# Editing a minibinder against FAD:protein FMN transferase

The target is a bacterial FAD:protein FMN transferase, an enzyme that attaches flavin to proteins. Its binding site comprises strands with backbone available for hydrogen bonding, a helix bearing hydrophobic side chains and a lysine, and neighboring loops.

The target sequence, possibly a single domain: MIGFDLSAIAKGYAVDQVASAIESKGVMQYMIEVGGEVRTGGLNASGEPWRIGIQVPDSKTESIIQVVPLRDLAMATSGDYRSYYEVDGQRISHTIDPRTGYPVTHRLASVTVVGTSCSWADGMATALNVLGPTDGYRFAVAQGVAALMLVRTDAGEFDQKMTPAFEHLFQTDLQ

The starting binder, 67 residues long: MKKLKEEPIEQIFSVSDEDLYIVKPKENIAQIRDKDGKVLMKIQAANAVFRPSERDEKGRSYLYLYR

Computed backbone of the complex, before any changes:
Amino acid sequence: MIGFDLSAIAKGYAVDQVASAIESKGVMQYMIEVGGEVRTGGLNASGEPWRIGIQVPDSKTESIIQVVPLRDLAMATSGDYRSYYEVDGQRISHTIDPRTGYPVTHRLASVTVVGTSCSWADGMATALNVLGPTDGYRFAVAQGVAALMLVRTDAGEFDQKMTPAFEHLFQTDLQ
Amino acid sequence: MKKLKEEPIEQIFSVSDEDLYIVKPKENIAQIRDKDGKVLMKIQAANAVFRPSERDEKGRSYLYLYR
Repeated sequence: MIGFDLSAIAKGYAVDQVASAIESKGVMQYMIEVGGEVRTGGLNASGEPWRIGIQVPDSKTESIIQVVPLRDLAMATSGDYRSYYEVDGQRISHTIDPRTGYPVTHRLASVTVVGTSCSWADGMATALNVLGPTDGYRFAVAQGVAALMLVRTDAGEFDQKMTPAFEHLFQTDLQ
Repeated sequence: MKKLKEEPIEQIFSVSDEDLYIVKPKENIAQIRDKDGKVLMKIQAANAVFRPSERDEKGRSYLYLYR
């Protein structure tokens, strides 16, 4: 038996605690989601990996950019909460790149991390979001982290950056 | 209807008055929502049956899992 107040607890930790509790009772085929943080065990009722959508954080749109098959994996996403201002409908950072003398022209809009623990994926996604698209990507690659980054362009679209570990997990499932 | 095992195997959530249980037995999906209807937690299991409890006298509600 597990009981807690979901409004007062970190989402990835809550997901992992529920997963551990039901696994201890022999329930091994599940999907648990709290606030977009997900953990899966085993297979769905059709005998296939759980299909989990990756969404873009947007105040007006719930778009899914990719569906990934998860089996015994967790996934967490950290969104970009930093302030922006808009000029002619475009988001512009206040930060000037000291090497170019121009504003940084893109922002990390979200980071999605896949791992075996939702608590770990949650913390890693947050850390990569703080590091940003250049330093965060480099760190994730160096550490072998499976991550997908969405970087906002000046045109209001998103560039996707996947680490090699992320590509390996999902690019080769059919082999 | 499949025979349920003796006792629930898990109680997942202890109460606040602001939380509501919504269970979709045919889809085998359970949701826990706040008073405004926002989904706080969604659980789906391939090999378990969900049942919400009625609220007790303190307003608490539980989500039980059976195999």

All structures and binding effects here are computed, not measured. Each candidate is made from, and compared with, the best design so far, called the working design.

## Q11E

Taken on its own, Q11E is predicted to favor binding. In the binder's first strand, Glu11 rests against target Met1 just as glutamine does, while contacts elsewhere with target Leu6 and Gly26 disappear. The edit adds negative charge with little change in shape, but the contacts do not explain the gain. Q11E is carried forward.

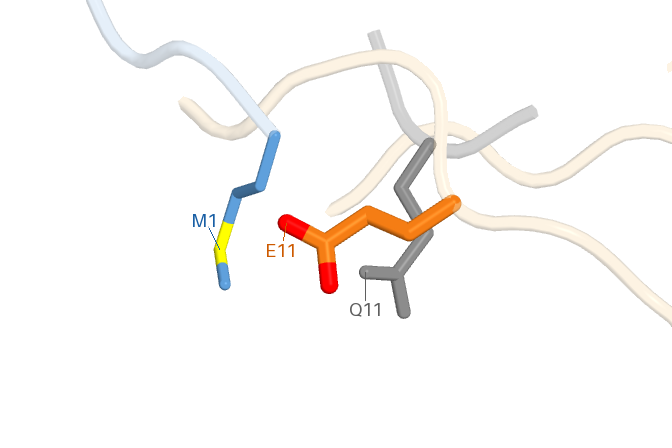
Q11E beside target Met1, with the old binder overlaid on the new pose: old side chain gray, new orange, target blue. Each close-up shows one of several predicted models, with close polar atoms joined by dashes; the text follows the consensus of the predictions, so the two can differ.

## Q31E/R67K

For Q31E/R67K, we'd expect binding on par with the working design's. Binder position 31, in the third strand, makes no steady target contact either way. At the binder's tail, Lys67 hydrogen-bonds to the backbone of target Lys25, where the working design's arginine has no steady partner. The bond brings no evident net benefit, and neither edit is kept.

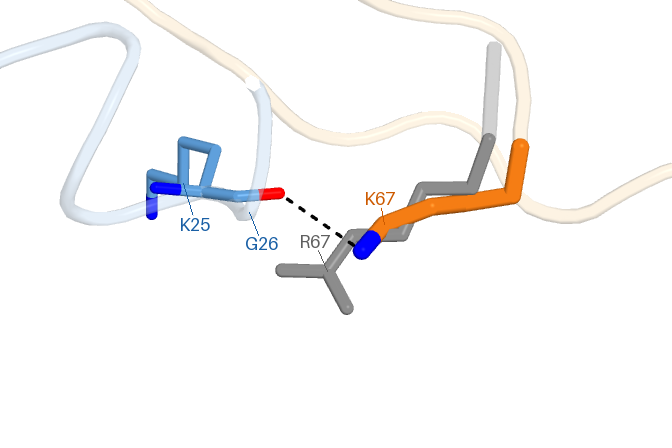
R67K with target Lys25 and Gly26.

## Q44E/L65V

The Q44E/L65V variant gains predicted affinity. In the binder's fourth strand, Glu44 preserves glutamine's backbone hydrogen bond with target Met31 and its packing against target Trp50. In the sixth, the smaller Val65 still meets target Val27. Elsewhere, binder Met41 regains target Leu6, and binder Arg67 touches and hydrogen-bonds to target Gly26. The benefit may therefore be indirect, and neither edit can claim it alone. Both are kept.

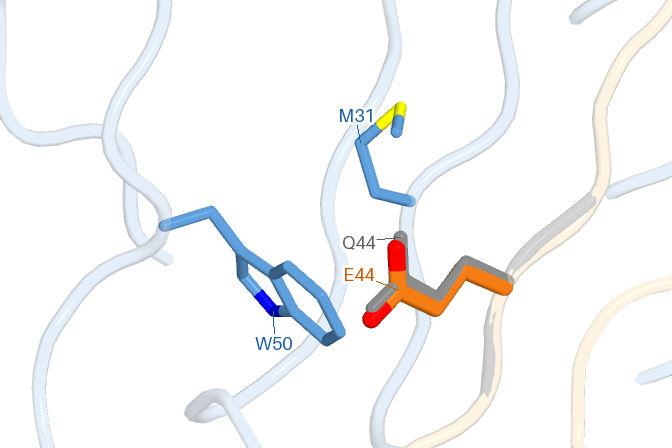
Q44E with target Met31 and Trp50.

## K42R

K42R: no change in predicted binding. This fourth-strand position loses its packing against target Met31 but retains its backbone hydrogen bond with target Glu33. Arginine conserves both the charge and the strand pairing, which may be why it is tolerated. The binder keeps Lys42.

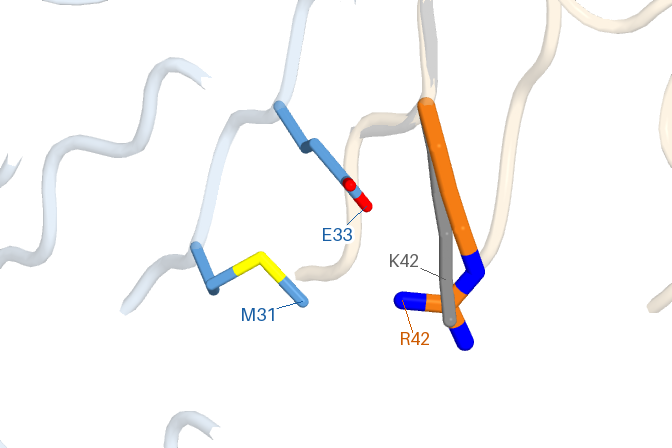
K42R with target Met31 and Glu33.

## L40Y/A45L

Taken together, L40Y/A45L is predicted to disfavor binding. In the binder's fourth strand, Tyr40 only grazes target Glu33 through Gly35, as leucine does. Binder Leu45 reaches target Ile22, whereas alanine merely brushes the surface around target Tyr30. Larger side chains may crowd the paired strand despite the added contact. Both edits are dropped.

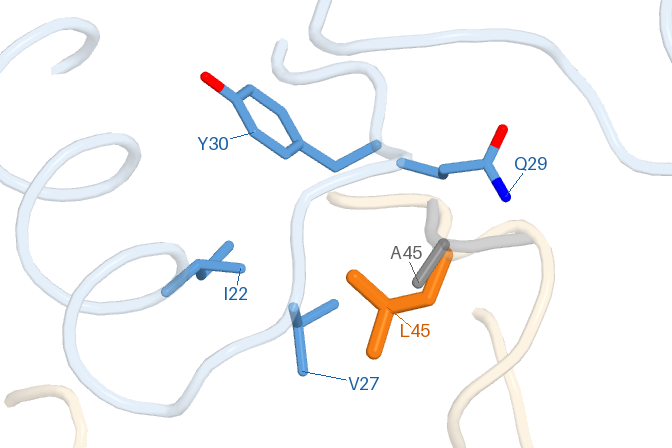
A45L among target Ile22, Val27, Gln29 and Tyr30.

## I9G/A46V

For I9G/A46V, we'd expect stronger binding than the working design's. Both positions lie in binder loops, and position 9 has no steady target contact before or after. Val46 keeps alanine's backbone bond to target Gln29 and its contacts with target Asn44 and Ala45, and adds packing against target Gln29 and Trp50. Valine's branched side chain plausibly fills this niche better, although glycine may also contribute. Both edits join the working design.

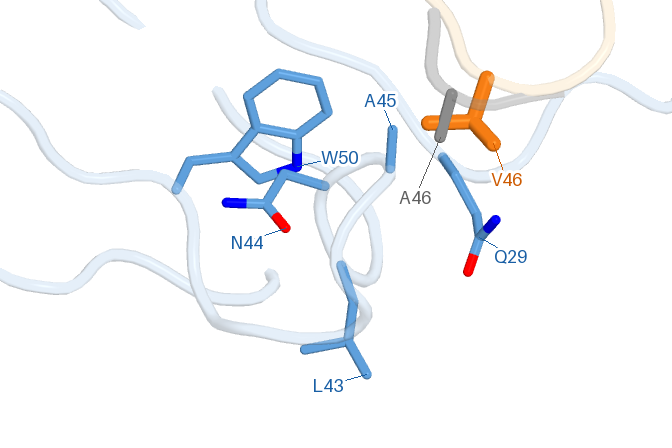
A46V among target Gln29, Asn44, Ala45 and Trp50.

## V46A/F50K

The V46A/F50K variant loses a great deal of predicted affinity and cannot be placed reliably on the target. It gives up the valine that meets target Trp50, but earlier designs dock with alanine there. Suspicion thus falls on the binder's fifth strand, where Phe50 has no steady target contact but may support the fold in a way charged lysine cannot. Neither edit is kept.

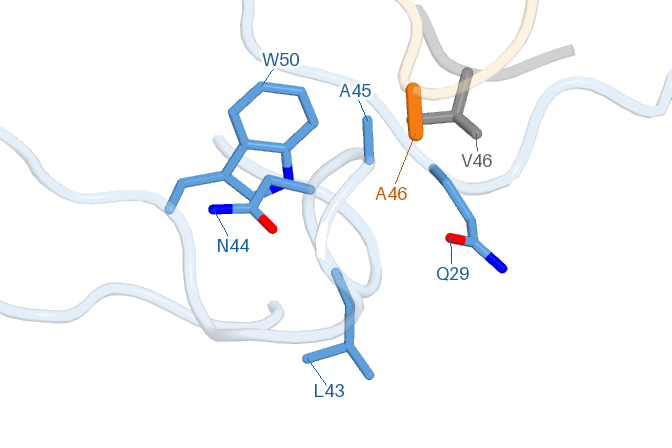
V46A with target Gln29, Asn44, Ala45 and Trp50.

## E10M/F13H

E10M/F13H: a much worse binder, by prediction. In the binder's first strand, Glu10 forms a salt bridge with target Lys25; methionine lies against target Val18 instead. Binder Phe13 nestles among target Ile2, Phe4 and Val18, whereas the more polar histidine only skims target Gly3 and Phe4. The pose shifts, probably reflecting the loss of both charge pairing and hydrophobic packing. The working design stands.

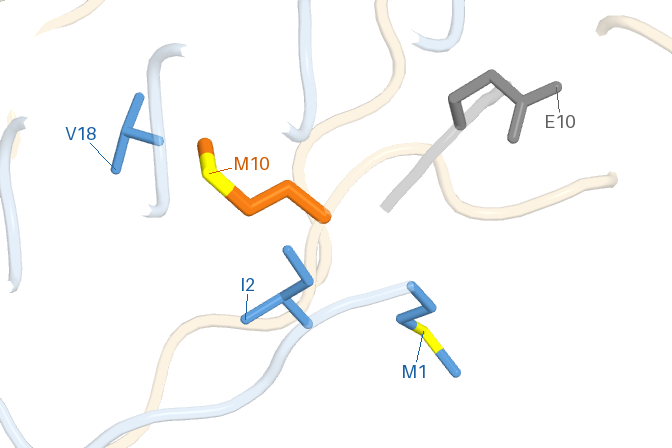
E10M with target Met1, Ile2 and Val18, the old binder overlaid on the new pose.

## I12F/S14T

As a pair, I12F/S14T is computed to disfavor binding. In the binder's first strand, Ile12 contacts target Ile22; phenylalanine adds target Ala21 and Lys25, plus a backbone bond to target Ile2. However, binder Ser14 pairs through its backbone with target Ile2 and Phe4, and threonine retains only Ile2. Extra bulk may be disturbing the strand pairing. Both edits are discarded.

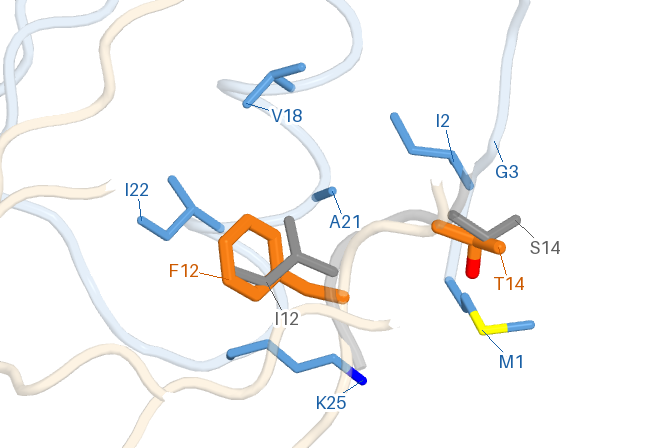
I12F/S14T with target Ile2, Ala21, Ile22 and Lys25.

## V15Y

For V15Y, we'd expect weaker binding than the working design's. Val15, in the binder's first strand, has no steady target contact, and tyrosine only brushes target Phe4. The contacts leave the loss unexplained, though valine may suit the binder's own sheet better. Val15 stays.

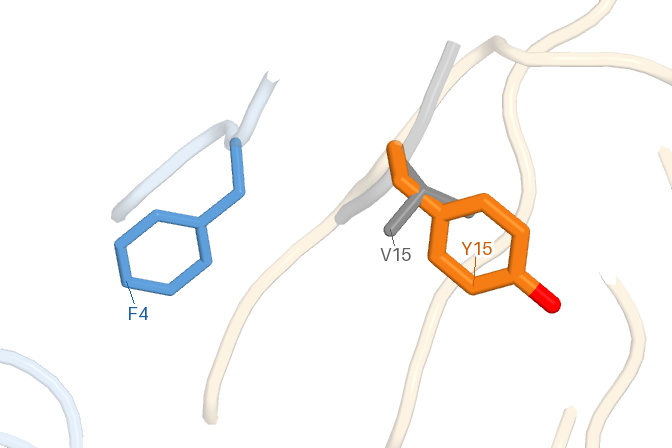
V15Y near target Phe4.

## M41Y/V65Y

The M41Y/V65Y variant loses modelled affinity. In the binder's fourth strand, Tyr41 keeps target Val34 but trades target Val18 for Leu6 and Ala14. Binder Tyr65 adds target Val27 to valine's contact with target Lys25. Meanwhile, binder Leu40 and Ala48 lose target Leu6 and Val27, respectively, suggesting that the rings displace their neighbors. Neither edit is kept.

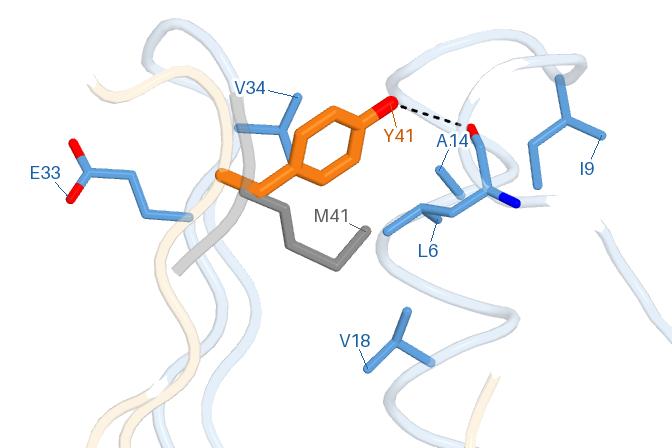
M41Y among target Leu6, Ala14, Val18 and Val34.

## I12E/S14N

I12E/S14N: a far weaker predicted binder. Binder Glu12 loses isoleucine's packing against target Ile22, and binder Asn14 loses serine's backbone bonds to target Ile2 and Phe4. The salt bridge to target Lys25 also disappears. A charge facing hydrophobic surface may loosen the whole first strand, though the edits are not tested separately. Both are dropped.

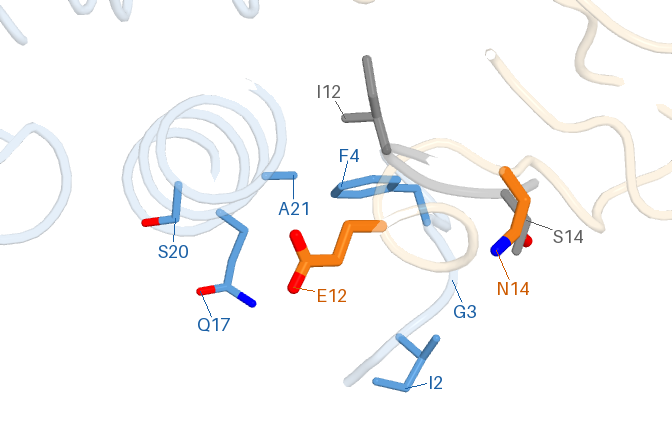
I12E/S14N with target Ile2, Gly3 and Phe4, the old binder overlaid on the new pose.

## L20V/K42A

Taken together, L20V/K42A is predicted to disfavor binding strongly, and no reliable pose emerges. In the working design, loop residue Leu20 has no steady target contact, while Lys42 lies against target Met31 and pairs with target Glu33. Since arginine is tolerated without the Met31 contact, lost charge, poorer strand formation or a folding effect of L20V seem likelier causes. Neither edit is kept.

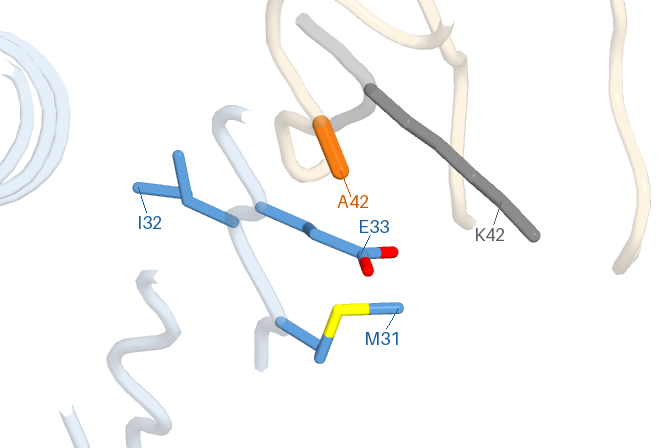
K42A with target Met31, Ile32 and Glu33, the variant overlaid on the earlier pose.

## L40A/A45I

For L40A/A45I, we'd expect much weaker binding. Shortening binder Leu40 removes its contact with target Leu6. Binder Ile45 presses against target Ile22 and Val27, where alanine makes only glancing contacts, and the pose shifts. As with leucine, bulk at position 45 may wedge the partners apart, but neither candidate isolates that effect. The working design is unchanged.

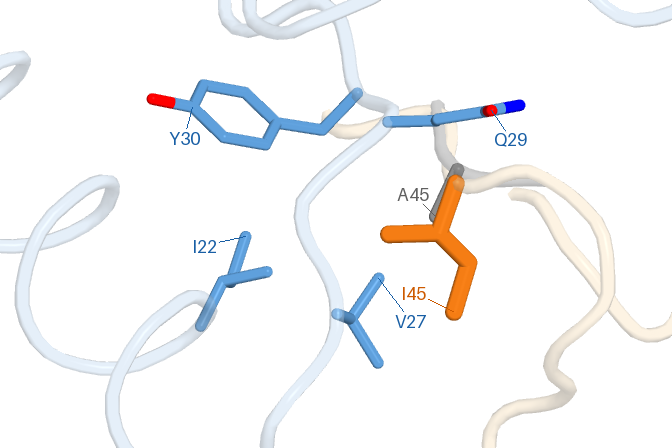
A45I among target Ile22, Val27, Gln29 and Tyr30.

## F13W/E44N

The F13W/E44N variant loses predicted affinity sharply, leaving no trustworthy pose to inspect. Tryptophan may be too large for binder Phe13's place among target Ile2, Phe4 and Val18. Asparagine, shorter than the glutamine and glutamate accepted at binder position 44, may reach target Trp50 poorly. Both edits are discarded.

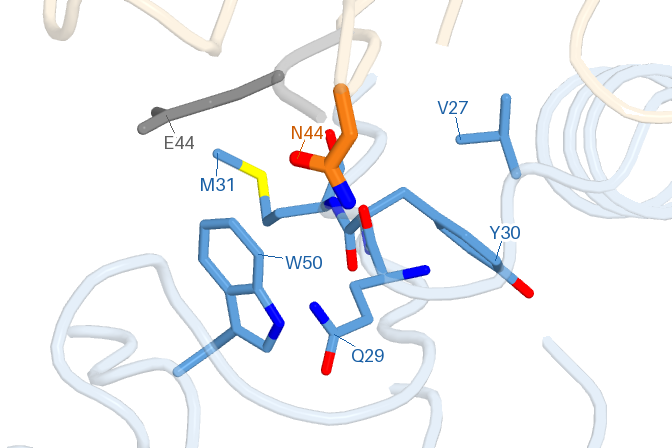
E44N with target Met31 and Trp50, the variant overlaid on the earlier pose.

## The final design

The best design carries I9G/Q11E/Q44E/A46V/L65V. It is predicted to bind far better than the start, with a confidently modelled interface.

Its sequence: MKKLKEEPGEEIFSVSDEDLYIVKPKENIAQIRDKDGKVLMKIEAVNAVFRPSERDEKGRSYLYVYR

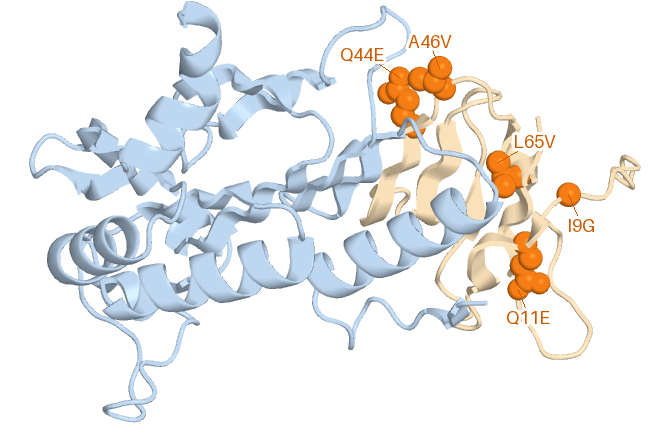
The final complex, target pale blue and binder pale orange, with side chains that differ from the start as orange spheres.

## What this target wants

The predictions favor backbone pairing along both the binder's first and fourth strands. Binder Ser14 pairs with target Ile2 and Phe4, while binder Lys42, Glu44 and the adjoining loop's Val46 pair with target Glu33, Met31 and Gln29, respectively.

They also favor well-fitted hydrophobic side chains: binder Ile12, Phe13, Met41 and Ile43 cover the target helix at Val18 and Ile22, and binder Ile32 and Leu40 meet target Leu6. Around this patch, the favored binder has Glu10 opposite target Lys25, glutamate at 11, lysine or arginine at 42, valine at 65, and Glu44 and Val46 against target Trp50.

The predictions argue against extra bulk at binder positions 12, 13, 15, 41 and 45, polar replacements at 12 and 13, and charge in place of binder Phe50. Apart from V15Y, these warnings come from paired edits, so blame for any single position remains an inference.